# Reading a minibinder interface on a Haladaptatus DUF7344 protein

A tyrosine sits one residue from the end of the target chain, with a phenylalanine just before it. This aromatic pair belongs to a largely helical site on a DUF7344 domain-containing protein from Haladaptatus, and the binder is a 93-residue minibinder. All structures and effects on binding described here come from computational prediction, not from experiments at the bench.

Target sequence: MKPVNTVHQPLSVDTACALLAHQHRRVILEHLQKTERGTATLSELTTSIQTQGDEIESAQQGRSVLLHQHLPKLADHGLIDYDHRSETVRYRDDSQIERLLELGRFYK

Starting binder: MEALERLLARLGPEEARRVRREYRRLRRRLEREFREPELSPEEERLYDTLFDAGFIYLVLVNGPRADFRRIYRAMKRAIRRELREFAEEKARQ

Co-folded model of the target and the binder:
């Protein structure tokens, strides 16, 4: 019997809403969805939350928030993989996250 | 349900009453929209999950003063699409 591969199970409603409640995490995931391969460098994501994210005053602050808060949280729930050597983030598709982000776009 | 009550607990009393009223109104309206064809039990579970997640999410993101007409339209569009995709997937099985 193989272990269940959790990357094929969508996040619960409560978990997905909690992850998406923070504006920075919406910016991060929307950025990743727009790329052809679902990847972005830490530098690219830092620029995105610095320009679009509330309360980010410097690139240094934005990088710190990504590394110590948002990327670990997203990785813990299987939404991204972070490679510290290349400083590259890869998005792992999740149907619940995609549904909610799309719903937000329908609202706009 | 618990997720809605957690959202309402974060709001002031006037805002919570308004959001709860709009939740009930939109739920009734969308239930009428999707009454026919009659949903299977699986489709009903999908509908219920999408409605609650969508309402809570849109209020969390856009605030308690969100435009509930826009919420209604966005949710109707999203639910209609998901039910269609579900039916198409079942037909391929």
């Amino acid at each position: 019997m193989k272990p269940v591969n959790t990357v094929h199970q969508p996040l619960s409603v409560d978990t997905a809403c909690a992850l998406l409640a923070h504006q920075h995490r919406r910016v991060i995931l929307e950025h990743l969805q727009k790329t052809e391969r679902g990847t972005a460098t830490l530098s690219e994501l830092t620029t995105s939350i610095q320009t679009q994210g509330d309360e980010i005053e410097s690139a240094q602050q934005g990088r710190s928030v990504l590394l110590h808060q948002h990327l670990p949280k997203l990785a813990d729930h299987g939404l991204i993989d972070y490679d510290h050597r290349s400083e590259t983030v890869r998005y792992r598709d999740d149907s619940q996250i995609e549904r909610l982000l799309e719903l937000g776009r329908f609202y706009k | 349900m618990e997720a809605l009550e957690r959202l309402l607990a974060r709001l002031g009393p006037e805002e919570a009453r308004r959001v709860r009223r709009e939740y009930r109104r939109l739920r009734r309206r969308l239930e009428r929209e999707f009454r026919e064809p009659e949903l299977s039990p699986e489709e009903e579970r999908l509908y219920d999950t999408l409605f609650d997640a969508g309402f809570i999410y849109l209020v969390l993101v856009n605030g308690p003063r969100a435009d509930f007409r826009r919420i209604y339209r966005a949710m109707k569009r999203a639910i209609r699409r998901e039910l269609r995709e579900f039916a198409e997937e079942k037909a391929r099985q």

Binder helix 3 lays A53 against target V13, Y57 against L20 and L100, L58 against L103, and V61 against R26. The target's tyrosine, Y107, is surrounded by binder L58, N62, D67, R70, I71 and A74. Along binder helix 4, A74, R77 and A78 meet target F106, while R81 and E82 form salt bridges with target E102 and R99, respectively. In helix 1, binder R6 pairs with target D14.

Each mutant is built on the running best, initially the starting design, and compared with it. Swaps always refer to the binder.

## Helices 3 and 4 around the target's aromatic pair

The first mutant, Y57F+N62H+I71A, is predicted to bind much more weakly. The binder settles into a different pose, with F57 keeping target L100 but trading L20 for L11, S12, V13 and A16. Binder N62 and I71 both lie against target Y107, whereas their replacements find no lasting partner. Loosening the hold on the tyrosine may let the binder shift, although the three swaps cannot be judged separately.

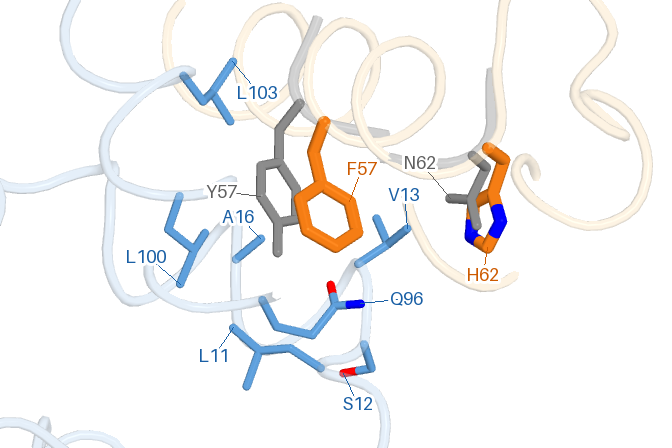
Y57F and N62H near target L11, S12, V13, A16 and L100, with the earlier binder overlaid on the new pose, old side chains in gray, new ones in orange and target residues in blue. Throughout, dashed lines are the polar contacts of just the one model drawn; the discussion ignores those that don't recur across predictions.

L58Y+R77V is predicted to bind worse, and the pose again changes. Binder L58 rests on target L103 and Y107, but the tyrosine replacing it lies against V13. In helix 4, valine gives up the contact that R77 makes with target F106. One plausible reading is that an aromatic ring fits poorly in the space the leucine fills.

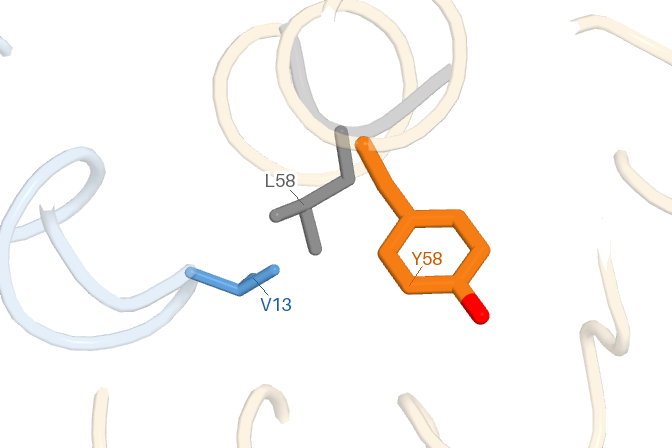
L58Y beside target V13, with the earlier binder overlaid on the new pose.

R70F+R77Y is expected to reduce affinity sharply. The two helix 4 arginines lie against target Y107 and F106, respectively, and with rings in their place no reliable binding mode emerges. Arginine offers a flexible hydrocarbon stem and a polar tip, which a rigid ring may not replace even beside an aromatic partner.

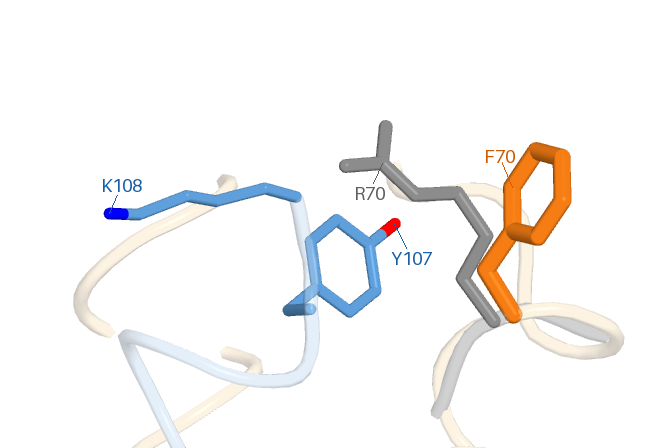
R70F beside target Y107 and K108.

With R70L+A74Q, the binder is predicted to bind far worse. Its placement is too uncertain for new contacts to be read. Leucine removes the charged tip of binder R70 next to target Y107, while glutamine adds polar bulk where the small A74 meets both F106 and Y107. Either could disturb the fit.

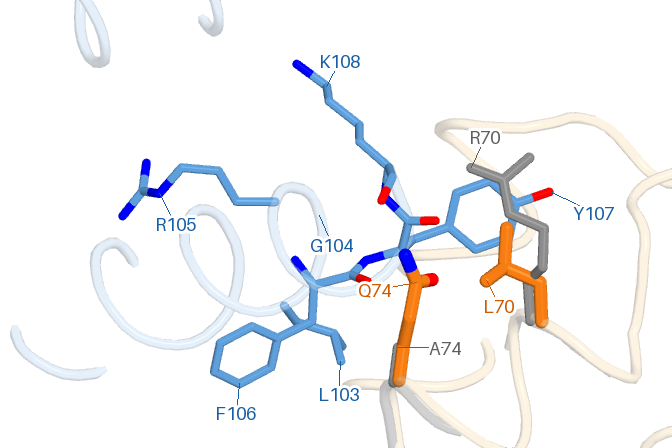
A74Q and R70L, overlaid on the earlier pose, near target F106, Y107 and K108.

L58H+A66G is predicted to be strongly deleterious and yields no dependable complex. Histidine puts a polar ring where binder L58 makes hydrophobic contact with target L103 and Y107. Binder A66 only grazes Y107, but glycine could make its loop more flexible, so position 58 may not bear all the cost.

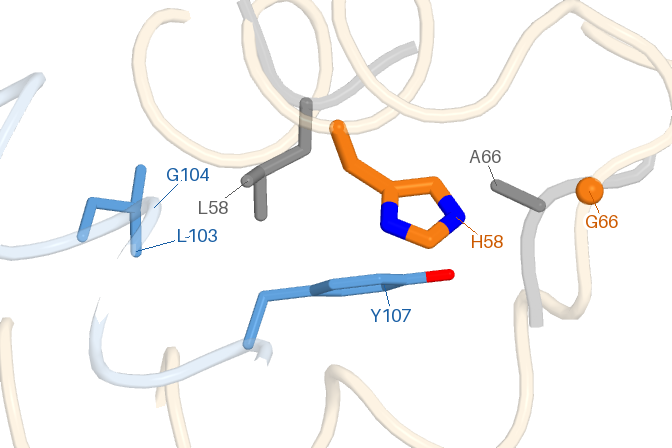
L58H and A66G, overlaid on the earlier pose, near target L103, G104 and Y107.

The mutant A74M+A78G is expected to be a much weaker binder. Both alanines face target F106, with A74 also touching Y107, and without them the docking becomes uncertain. Methionine may crowd position 74, as glutamine may have done, while glycine removes the side chain at 78 and tends to destabilize a helix.

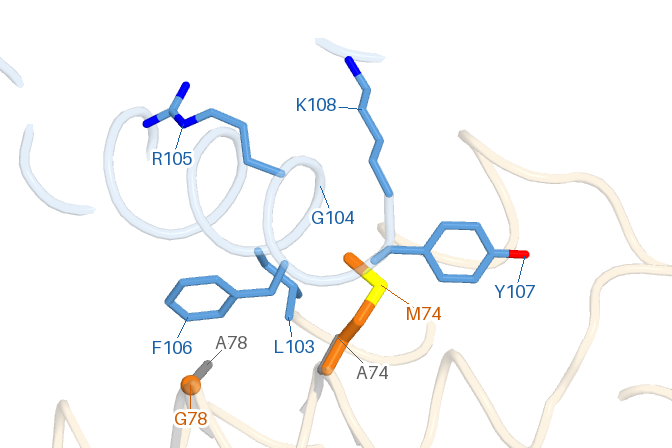
A74M and A78G, overlaid on the earlier pose, near target L103, F106 and Y107.

D67L+R70Y is predicted to bind far more weakly, with no well-defined pose. Binder D67 sits in the loop before helix 4 and has a backbone hydrogen bond with target Y107, while R70 rests against the same residue. Leucine retains the backbone atoms but could reshape the loop. None of these mutants is carried forward, so the starting design remains the running best.

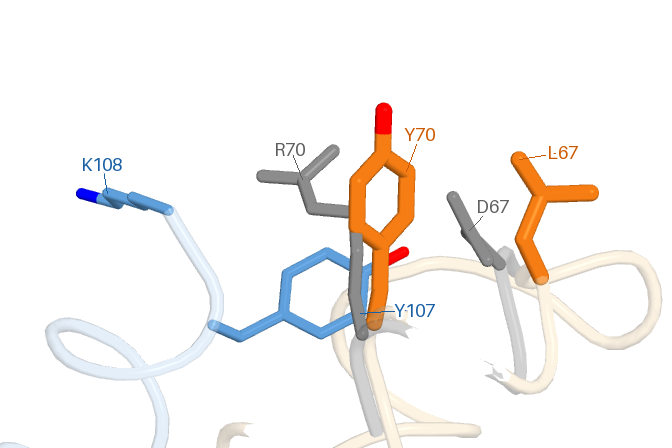
R70Y and D67L, overlaid on the earlier pose, beside target Y107 and K108.

## Helix 3 beside target C17 and A18

S40T+L60R is predicted to bind more tightly and becomes the running best. Binder L60 merely brushes target C17, whereas the longer arginine lies against A18. Its stem can cover a small hydrophobic side chain while its charge stays in water. Position 40 is in a loop and makes no sustained target contact as either serine or threonine, so L60R is the likelier contributor, though it is not tested alone.

Elsewhere, binder R81 now rests against target E102 in addition to forming their salt bridge. In this design, binder R70 also hydrogen-bonds to the backbone of target Y107, and binder Y57 touches target C17.

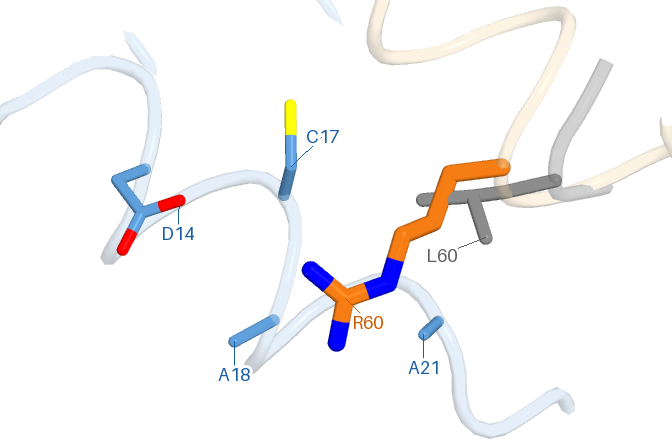
L60R near target D14, C17, A18 and A21.

## The rim of Y107 and the face of helix 3

N62I+R70N is expected to reduce affinity greatly. Both new side chains still touch target Y107, but the shorter N70 lacks the arginine's hydrogen bond to its backbone. Binder R81 also loses its added packing against target E102. Touching the tyrosine is apparently not enough, and the reach and polar tip of R70 may matter, as may the polarity of N62.

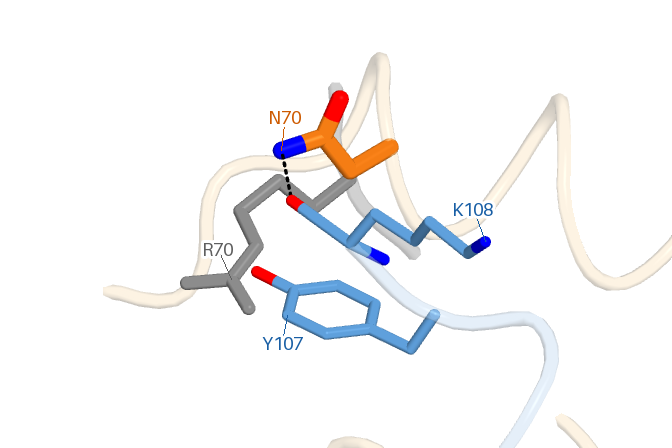
R70N beside target Y107 and K108.

The triple mutant L50Q+L58A+V61K is predicted to bind much worse and has no trustworthy placement. It alters hydrophobic contacts all along helix 3, where L50 meets target R99, L58 meets L103 and Y107, and V61 meets R26. Alanine probably leaves a gap, and lysine would bring a positive charge close to the target's arginine.

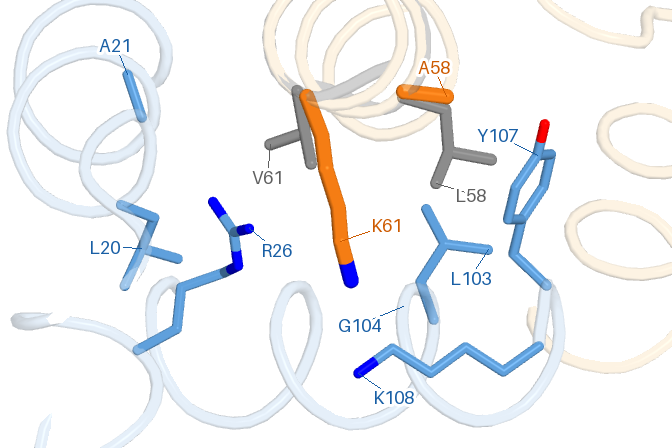
V61K and L58A, overlaid on the earlier pose, near target R26, L103 and Y107.

A53R+Y57W is predicted to be highly deleterious. Binder R53 keeps the alanine's contact with target V13 and adds packing and a hydrogen bond with Q96. W57 retains target C17, L20 and L100, reaches R26 and L103, and hydrogen-bonds to the L100 backbone.

Meanwhile, binder V61 loses target R26, and binder R70 loses its hydrogen bond to the Y107 backbone. The bulkier residues may push neighboring parts of the interface out of position, but the contacts alone do not explain so large a drop.

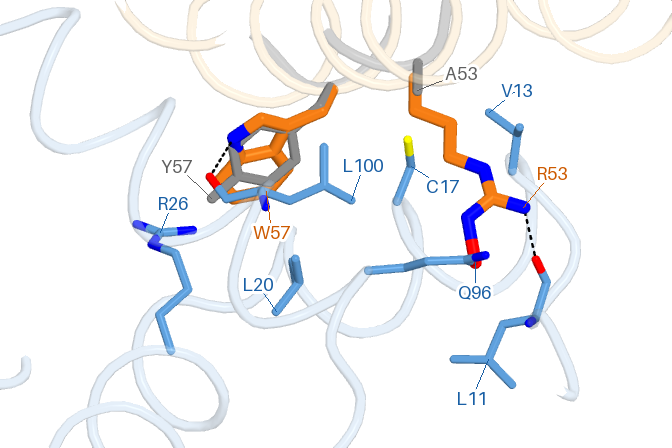
Y57W and A53R among target V13, C17, L20, R26, Q96 and L100.

N62H+R81K is expected to be a far weaker binder. In its altered pose, neither new residue holds on to the target, so the contact of binder N62 with Y107 and the salt bridge of binder R81 with E102 both disappear. Both mutants containing N62H change pose, which casts suspicion on that swap without isolating it.

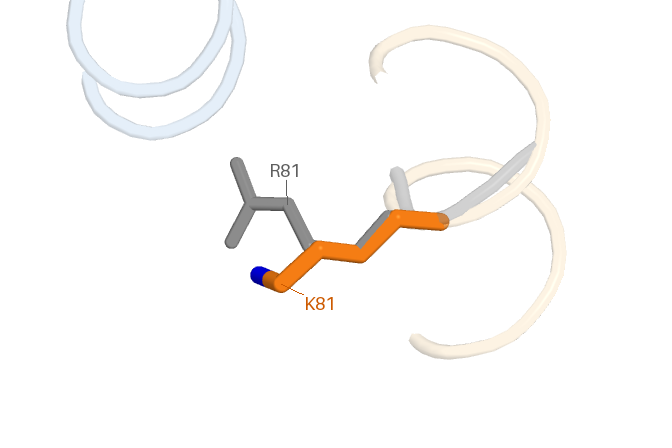
R81K, with the earlier binder overlaid on the new pose and no target residue near enough to draw.

For L50V+Y57A+R81K, the prediction is much weaker binding, without a credible docked arrangement. Alanine removes the ring that spans target C17, L20 and L100, probably leaving a hole in the hydrophobic center. Valine shortens the side chain facing target R99, while lysine preserves the charge facing E102. The running best is still the S40T+L60R design.

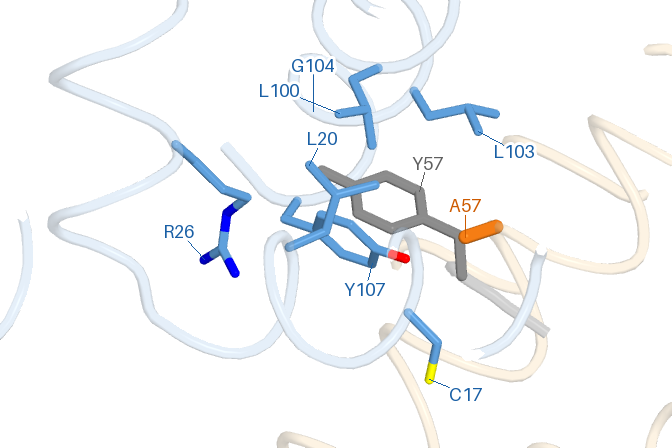
Y57A among target C17, L20, R26, L100 and L103.

## The hydrophobic center and helix 4 along R99, E102 and F106

Y57F+R77E+A78F is expected to enhance affinity and takes over as the running best. Binder F57 keeps target L20 and L100 and exchanges C17 for L103 and G104, surroundings that should suit a ring without a hydroxyl. Where binder A78 touches only target F106, F78 also covers R99, E102 and L103. Binder E77 maintains the contact with F106 despite the reversed charge.

Farther away, binder A3 gains contact with target D14, and binder R70 lies against target K108 and hydrogen-bonds to its backbone. The broader coverage by F78 is an attractive explanation, but the swaps share the credit. Y57F also occurs in the first mutant, so its presence alone does not decide the outcome.

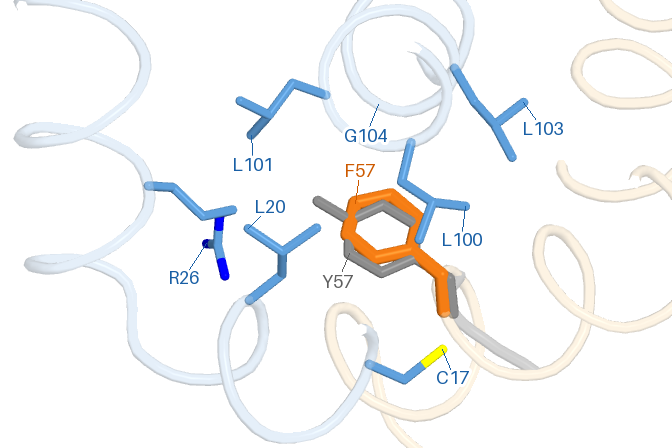
Y57F among target C17, L20, R26, L100, L103 and G104.

I71R+F78D is predicted to bind far more weakly, and its pose is unresolved. Arginine replaces the hydrophobic I71 against target Y107. Aspartate removes the ring covering target R99, E102, L103 and F106 and puts a negative charge near E102. Burying either charge would probably be costly, and the swaps are not kept.

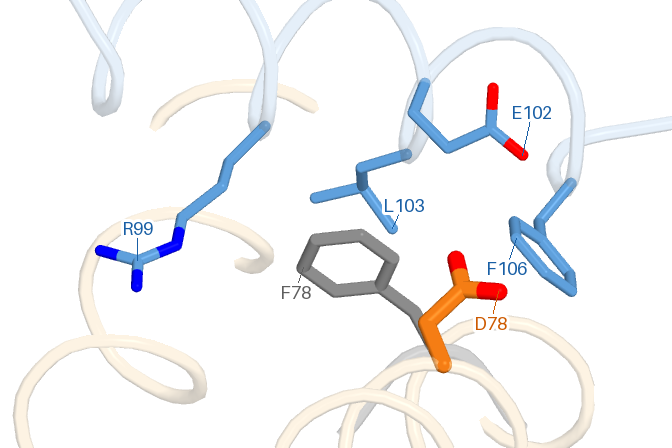
F78D, overlaid on the earlier pose, near target R99, E102, L103 and F106.

R81K+E82Y is predicted to bind better and becomes the running best. Binder K81 preserves the packing and salt bridge with target E102, though not the arginine's contact with F106. Y82 gives up the glutamate's salt bridge with target R99, but still lies against that residue and adds a hydrogen bond to E102. Binder R70 loses its contacts with target K108.

Tyrosine may suit this position because its ring can rest on an arginine while its hydroxyl meets a carboxylate. R81K also appears in two mutants predicted to bind much worse, which suggests that the accompanying swaps matter greatly.

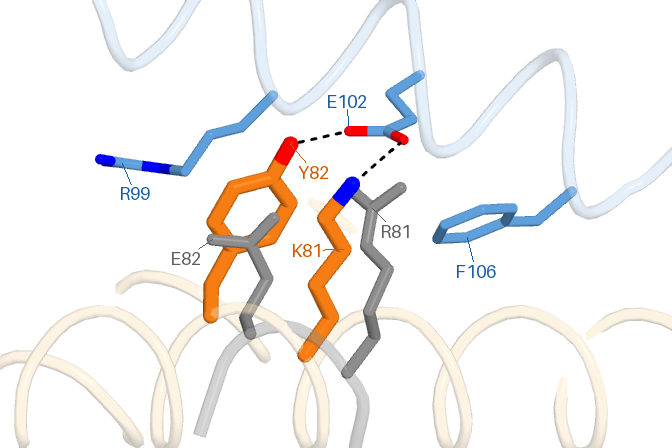
R81K and E82Y near target R99, E102 and F106.

## What the target asks of a binder

The overall best design carries S40T+Y57F+L60R+R77E+A78F+R81K+E82Y. It is predicted to bind far more tightly than the starting design, and its interface is modelled with confidence.

Final binder: MEALERLLARLGPEEARRVRREYRRLRRRLEREFREPELTPEEERLYDTLFDAGFIFLVRVNGPRADFRRIYRAMKEFIRKYLREFAEEKARQ

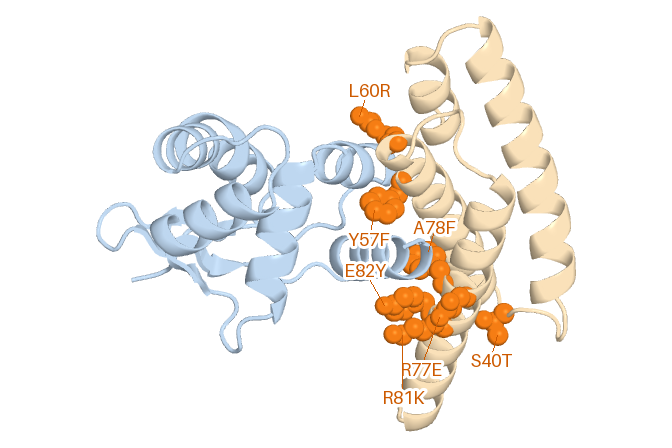
The whole final complex, with the target in pale blue, the binder in pale orange and side chains that differ from the start as orange spheres.

The predictions favor a hydrophobic center, with binder F57 against target L20, L100 and L103, and binder F78 across target R99, L103 and F106. Around target Y107, they favor keeping the aliphatic L58 and I71, the small A74, the polar N62, and R70 with its hydrogen bond to the target backbone. These preferences are inferred from combined swaps.

Toward the edges, the favored side chains combine packing surface with a polar tip. Binder R60 covers target C17, A18 and A21, K81 pairs with target E102, and Y82 links target R99 and E102. Binder L50, A53 and V61 remain nonpolar against target R99, V13 and R26, respectively.

The predictions argue against combinations that replace R70, put histidine at 62, enlarge 53 or 74, or introduce charge at 61, 71 or 78. They likewise disfavor those that exchange L58 for a ring or an alanine, or change the ring at 57 to alanine or tryptophan.